Engineer: Which surface does the binder cover? The target is an ArsR family transcriptional regulator from Haloterrigena.

Target sequence: MKAIRNRLFDALSSGQRRRILFTLLEREDLVNIDSPPDGVEDRHGAAVDRRHVHLPKLVDYGFIEWDRQANAVTRGSQFAEIEPMLRVVADNRELLPVTLE

Starting binder: DEEEIEELEEEAEEVVEEVLEIIEKLLEKVDDEHAFELKYLKAAVKKAAKRVKILVKQGDDNVPEELKKILKKLKNIKKVLKEFFPDELEEAN

The two are predicted to dock like this:
């Protein structure tokens, strides 16, 4: 449990990773992951960071599975373990540090 | 109804006190690497406590329903603390 707690908070330190994880609370999958989520416009370079930094980190932690050919992500094997804490964070997202957006 | 609101406020305040006591106990037992997690949960509980006070002061017709939602959230935070810190709380059980 301690190692997964550390991975969860590291994952939550980025706004892009938070948005991916929060959306997966409501959906089984995300498609078109190279595009901005839910009609939000990307900042310059955001899609590159998502593909090269954020998605690999979430895959490495086991929180998502990433199908690069389908351009989609799904819940990973560790998602059920973090889901209760993730819901608490999502319910109080305004309390997250602004500098990590 | 004023009596229902008073009962819900009292119950919510009791759960807030319980959860804050648990968090302070955990802060004594965990290393600094986990202090951020506990401080985040503490902030969430304090935010809920402030919301209870605001709702009771406003006195809108929906206050009982809103208080029930907050009470459910507070009980869920308590559950999450026990789930994520089972070893640290084992002696308290």

Analyst: It covers the target's first helix, around Arg5 and Phe9, and a largely hydrophobic stretch from Pro84 to Leu96, mainly using its own second and third helices. All the structures are predicted, and every outcome is computed from them rather than measured.

Engineer: The first step puts phenylalanine in place of Tyr40, on the binder's second helix. The tyrosine lies against target Val89, Asn92, Leu95 and Leu96, hydrogen bonding to the backbone of the first two.

Analyst: The design ranks far better and becomes the parent sequence, the basis for further edits. Phe40 keeps those neighbors and adds target Val88. This greasy patch probably suits a plain ring better than one with a hydroxyl to bury.

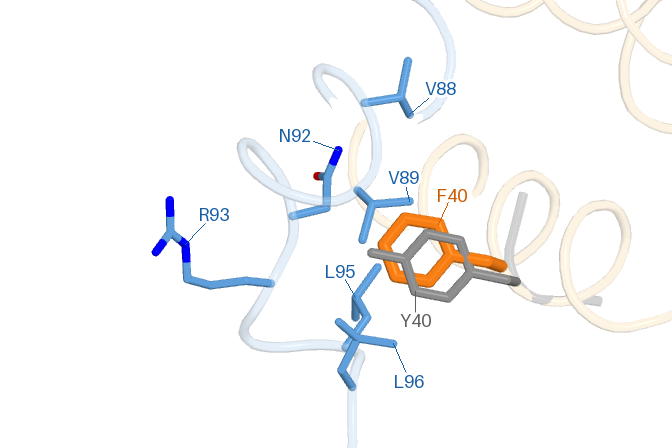
Phenylalanine in place of Tyr40 near target Val89, Asn92 and Leu96, with the old side chain gray, the new one orange and target residues blue. In every panel, a dashed line is a polar contact in that particular model; only those that persist from model to model count as bonds in the text.

Engineer: What about arginine in place of Lys47, tyrosine in place of Phe84 and valine in place of Phe85 together? Lys47 bonds to target Asn92 and Glu94. Both rings touch target Arg5, and Phe84 also meets target Met1, Leu8, Ile82 and Met85.

Analyst: That ranks far worse. The binder shifts, Arg47 loses the lysine's bonds and Val85 makes no lasting contact, although Tyr84 hydrogen bonds to the backbone of target Glu81. The lost contacts may matter, but no single edit can be blamed.

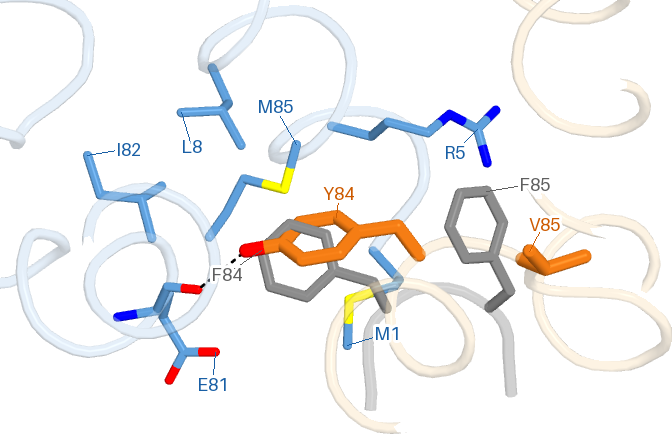
Tyrosine in place of Phe84 and valine in place of Phe85, with target Arg5, Glu81 and Met85.

Engineer: And methionine in place of Lys47, the second-helix residue with a hydrogen bond to target Asn92 and a salt bridge to target Glu94?

Analyst: The ranking is about the same, so the parent sequence stays. The binder repositions, and Met47 rests on target Leu95. Hydrophobic contact may make up for the lost polar bonds.

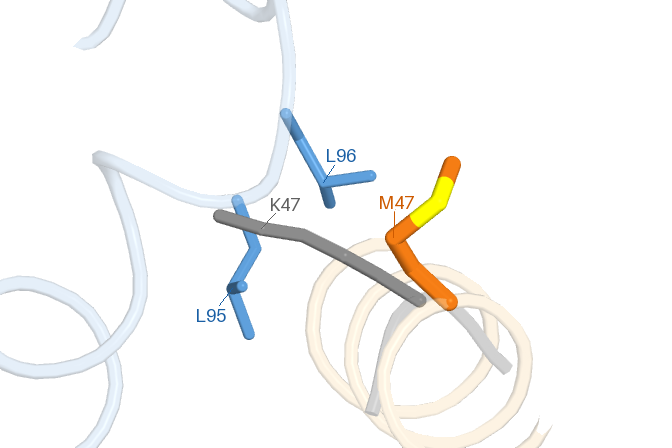
Methionine in place of Lys47 near target Leu95 and Leu96, with the old binder laid onto the new pose.

Engineer: Next door is asparagine in place of Ala48, which has no consistent contact with the target.

Analyst: It ranks about level and is not kept. Asn48 only grazes target Asn92, probably too peripheral a contact to matter.

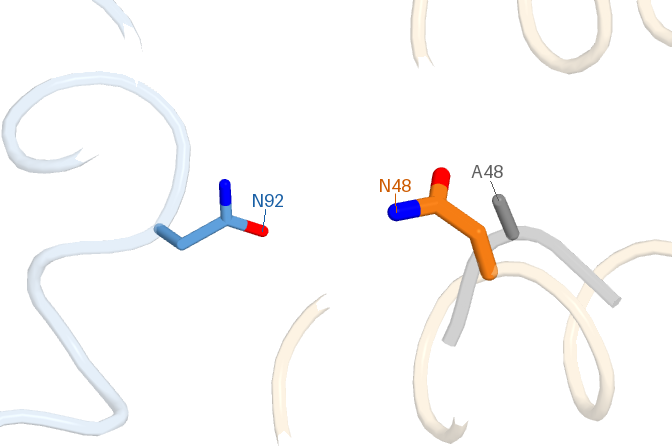
Asparagine in place of Ala48, beside target Asn92.

Engineer: How does tyrosine in place of Leu41 fare? That leucine, on the second helix, sits against target Met85.

Analyst: It is predicted to bind worse. Tyr41 reaches target Phe9 and Val88 as well as Met85, but binder Phe36 loses target Leu12 and Leu96. A bulky polar ring may fit less comfortably here, though the contacts don't settle the cause.

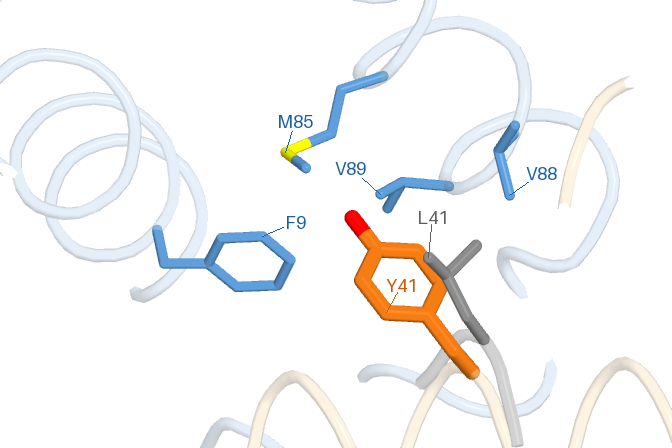
Tyrosine in place of Leu41, among target Phe9, Met85 and Val88.

Engineer: This step combines glutamate in place of Lys47, glutamate in place of Ile77 and leucine in place of Glu88. Lys47 pairs with target Glu94, Ile77 brushes target Val88, and Glu88, on the fourth helix, pairs with target Arg5.

Analyst: The combination ranks worse. Glu77 contacts target Val88 and hydrogen bonds to target Asn92, but Glu47 and Leu88 find no stable partners. Losing both salt bridges is a plausible cause, with each edit's share unknown.

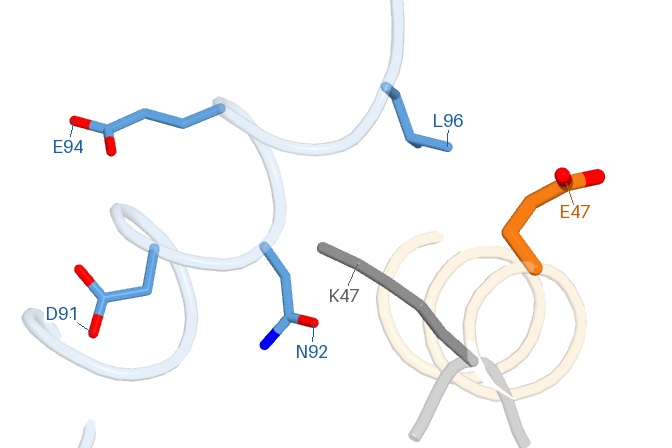
Glutamate in place of Lys47, with target Asp91, Asn92 and Glu94.

Engineer: What of histidine in place of Phe85, the binder loop residue leaning on target Arg5?

Analyst: There is little change in rank, and the parent sequence stands. The binder settles differently, with His85 touching target Arg5 and Phe9. Another flat ring seems an adequate substitute.

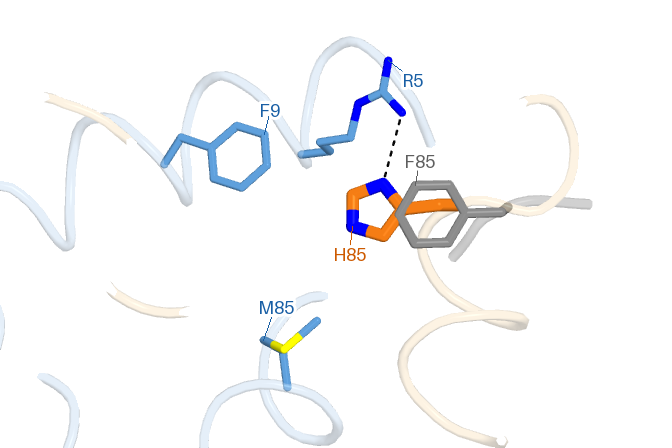
Histidine in place of Phe85, near target Arg5, Phe9 and Met85.

Engineer: Then comes serine in place of His34, early in the second helix. The histidine touches target Lys2 and hydrogen bonds to target Asn6.

Analyst: This ranks better and is carried forward. Ser34 hydrogen bonds to target Arg5, while binder Asp31 pairs with target Lys2 and binder Glu33 bonds to target Asn6. The smaller side chain probably lets its acidic neighbors reach this polar surface.

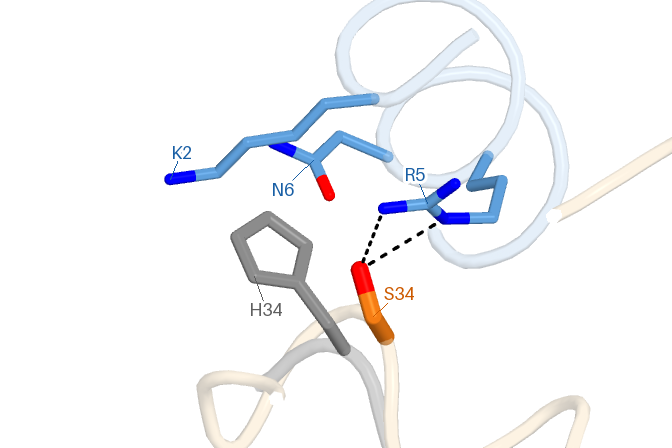
Serine in place of His34, with target Lys2, Arg5 and Asn6.

Engineer: And arginine in place of Phe36, whose ring meets target Phe9 and Leu96 from the same helix?

Analyst: Predicted binding is worse. Arg36 ends up near target Arg18 and Arg93, and the binder moves, losing the new bonds from its Asp31 and Glu33. Charge repulsion and lost hydrophobic contact probably both contribute.

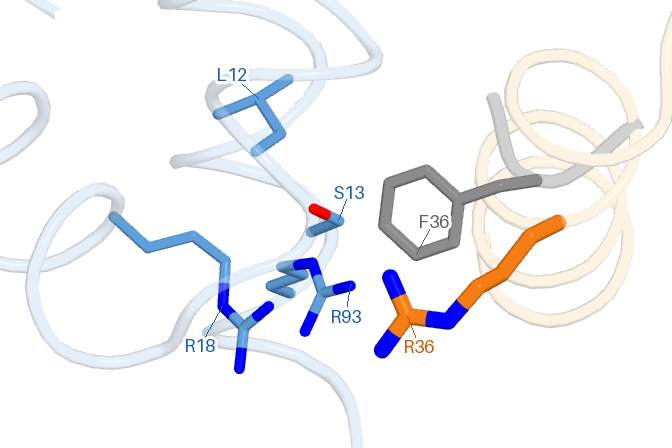
Arginine in place of Phe36 near target Arg18 and Arg93, with the old binder laid onto the new pose.

Engineer: What about tyrosine in place of Phe84 by itself? At the end of the third helix, the phenylalanine contacts target Met1, Arg5, Ile82 and Met85, and its backbone hydrogen bonds to that arginine.

Analyst: The design ranks better, and Tyr84 joins the parent sequence. It keeps most of those contacts and adds hydrogen bonds to the backbone of target Glu81 and Met85, while binder Glu37 gains a salt bridge to target Arg5. The hydroxyl apparently finds useful partners here. That suggests the earlier combination suffered from its other edits, though its parent sequence differed.

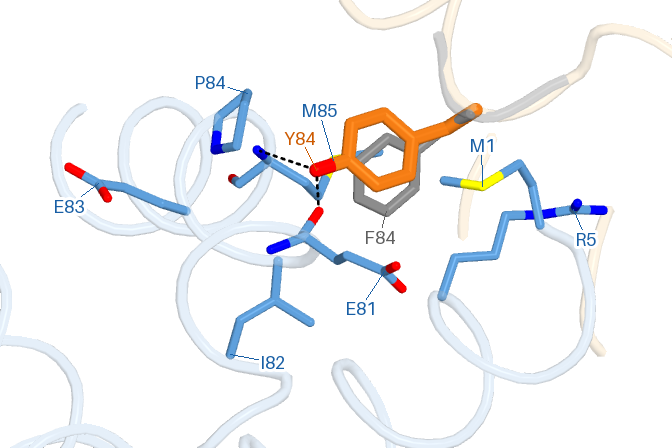
Tyrosine in place of Phe84, with target Met1, Arg5, Glu81 and Met85.

Engineer: Now take asparagine in place of Ala48, aspartate in place of Asn76 and lysine in place of Glu83. Ala48 has no regular partner. On the third helix, Asn76 skims target Val88, and Glu83 skims target Met1 and Pro84.

Analyst: Together they rank better, and all three are kept. Lys83 lies against target Met1 and Pro84 and pairs with target Glu81, while the unedited binder Lys73 pairs with target Asp91. Asn48 and Asp76 make only glancing contact. Better charge matching may explain the gain, but no edit can claim it alone.

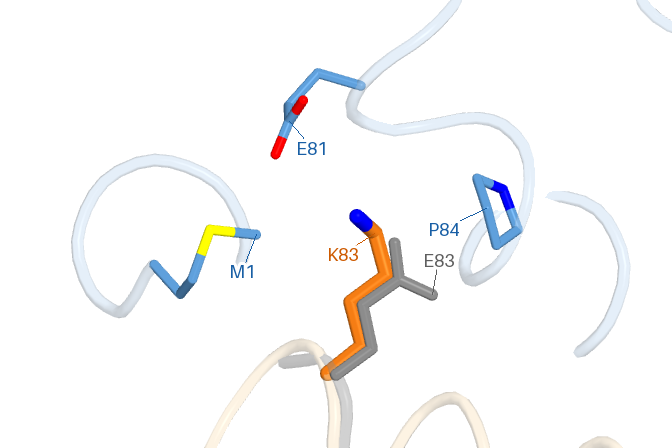
Lysine in place of Glu83, with target Met1, Glu81 and Pro84.

Engineer: What happens with tryptophan in place of Phe40, which now sits among target Phe9, Val89, Asn92, Leu95 and Leu96?

Analyst: It ranks worse. Trp40 touches the same residues, but binder Lys47 loses its hydrogen bonds and binder Phe36 leaves target Pro97. The larger ring may disturb its neighbors. As with tyrosine, extra size and a polar group seem to suit this patch less well.

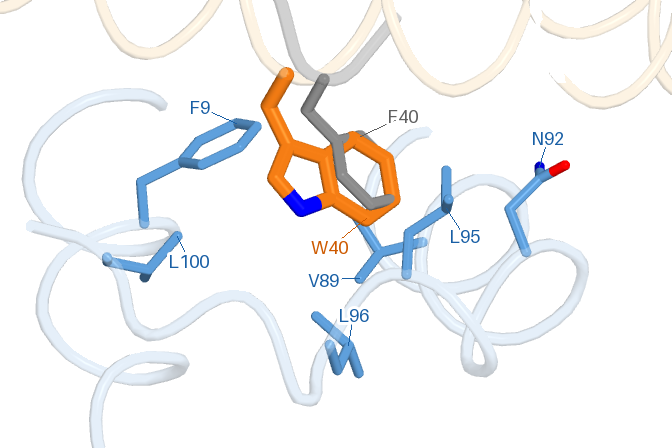
Tryptophan in place of Phe40, among target Phe9, Val89, Leu95 and Leu96.

Engineer: And leucine in place of Glu37? From the second helix, that glutamate lies along target Arg5, Asn6 and Phe9, forming a salt bridge with the arginine.

Analyst: This design is predicted to bind far worse. Leu37 touches only target Arg5, and binder Phe40 loses target Phe9. Leucine cannot balance the arginine's charge, which is the likely problem.

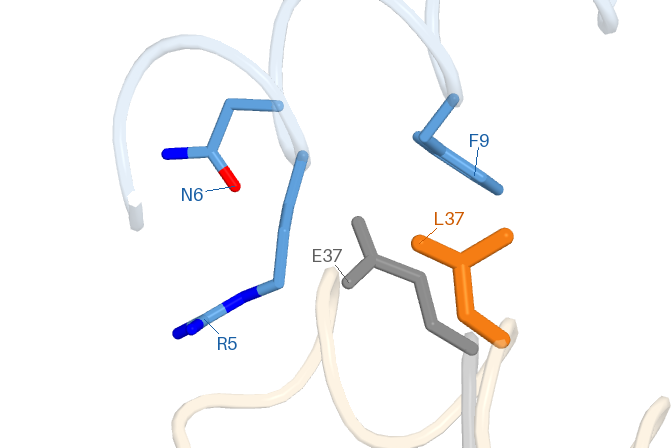
Leucine in place of Glu37, with target Arg5, Asn6 and Phe9.

Engineer: Binder Glu88 also pairs with target Arg5. What does glutamine in place of Glu88 do?

Analyst: The design ranks worse. Gln88 scarcely reaches the arginine, and binder Lys73 loses its bridge to target Asp91. Glutamine has nearly the same shape as glutamate, so the missing charge probably matters.

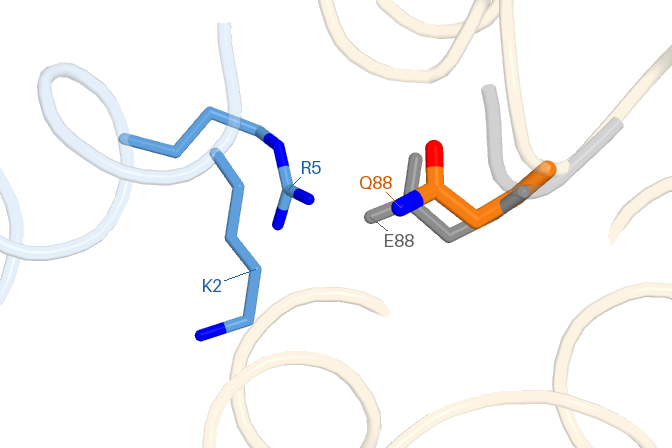
Glutamine in place of Glu88, near target Lys2 and Arg5.

Engineer: And methionine in place of Glu88, the same partner of target Arg5?

Analyst: That one ranks far worse. Met88 has no lasting target contact, and the bridge from binder Lys73 goes again. With neither charge nor a good hydrogen bonding group, methionine presumably offers the arginine even less than glutamine does.

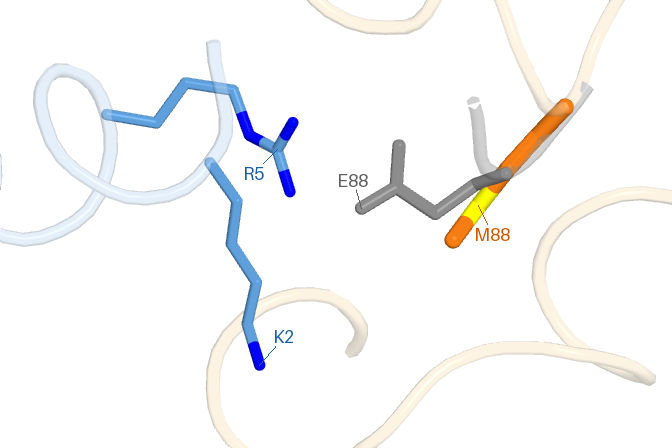
Methionine in place of Glu88, near target Lys2 and Arg5.

Engineer: How about glutamate in place of Lys47 alone? The lysine currently bonds to target Asn92, Glu94 and the backbone of Asp91.

Analyst: It is predicted to bind worse. Glu47 gives up those bonds and rests on target Leu95. Since neutral methionine made little difference earlier, the likelier cost is placing a negative charge near target Asp91 and Glu94.

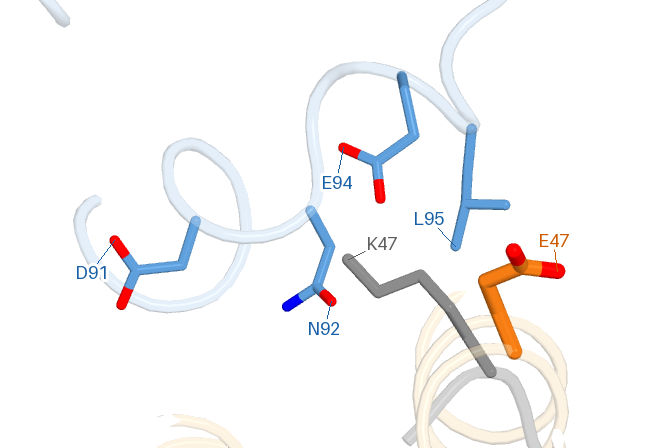
Glutamate in place of Lys47, with target Asp91, Glu94 and Leu95.

Engineer: What about threonine in place of Lys83, which touches target Met1 and Pro84 and pairs with target Glu81?

Analyst: The rank is essentially unchanged, so lysine stays. Thr83 just brushes target Met1, which suggests the salt bridge is dispensable. Any earlier benefit at this position may have come from removing glutamate.

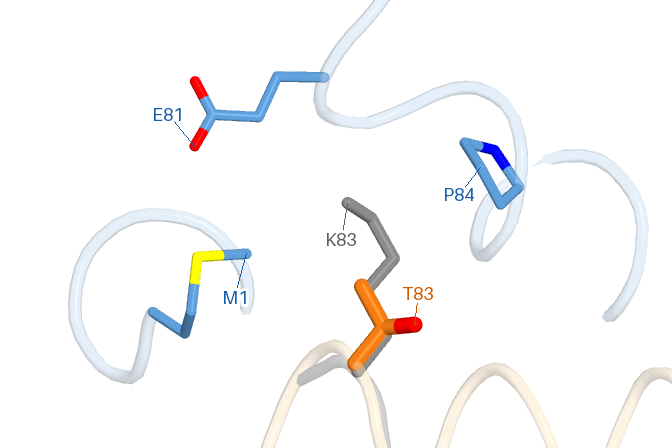
Threonine in place of Lys83, with target Met1, Glu81 and Pro84.

Engineer: And isoleucine in place of Glu37, with its salt bridge to target Arg5 and contacts with target Asn6 and Phe9?

Analyst: It ranks far worse. Ile37 lies against target Phe9 and Met85, but the bridge is gone, and binder Asp31 and Glu33 lose their bonds to target Lys2 and Asn6. As with leucine, hydrophobic contact seems unable to replace the charge.

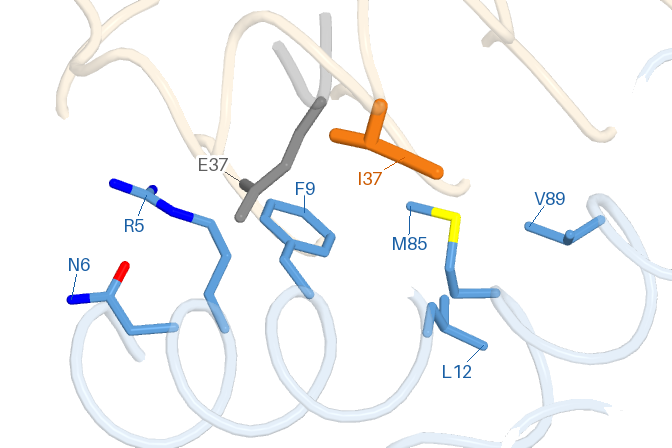
Isoleucine in place of Glu37, with target Arg5, Asn6, Phe9 and Met85.

Engineer: Which design comes out best overall?

Analyst: The one carrying Ser34, Phe40, Asn48, Asp76, Lys83 and Tyr84. It ranks far better than the start, and its interface is predicted with confidence.

Final binder: DEEEIEELEEEAEEVVEEVLEIIEKLLEKVDDESAFELKFLKAAVKKNAKRVKILVKQGDDNVPEELKKILKKLKDIKKVLKKYFPDELEEAN

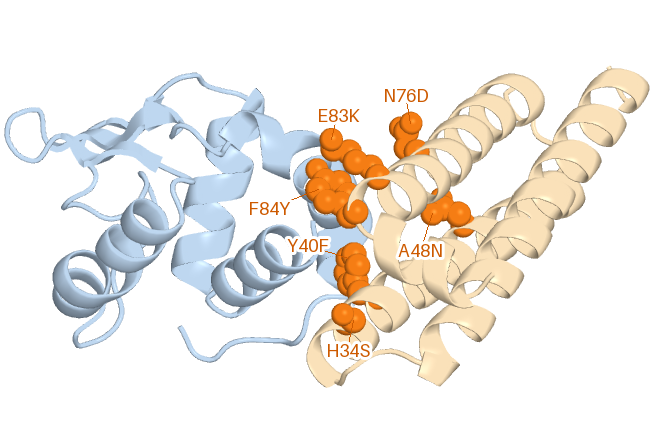
The final complex, with the target pale blue, the binder pale orange and side chains that differ from the start as orange spheres.

Engineer: So what does this target want from a binder?

Analyst: The predictions favor a hydrophobic center with matched charges around it. Binder position 40 does best with phenylalanine against target Val89, Leu95 and Leu96, supported by Phe36 and Leu41. Target Arg5 calls for glutamates at binder positions 37 and 88, with a small polar serine nearby at 34. Tyrosine suits binder position 84, where it can hydrogen bond to the target's backbone. Binder positions 48, 83 and 85 look more forgiving, and 47 accepts lysine or methionine.

The predictions disfavor tyrosine or tryptophan at binder position 40, tyrosine at 41, arginine at 36 and glutamate at 47. Above all, they argue against replacing either glutamate beside target Arg5 with a hydrophobic side chain.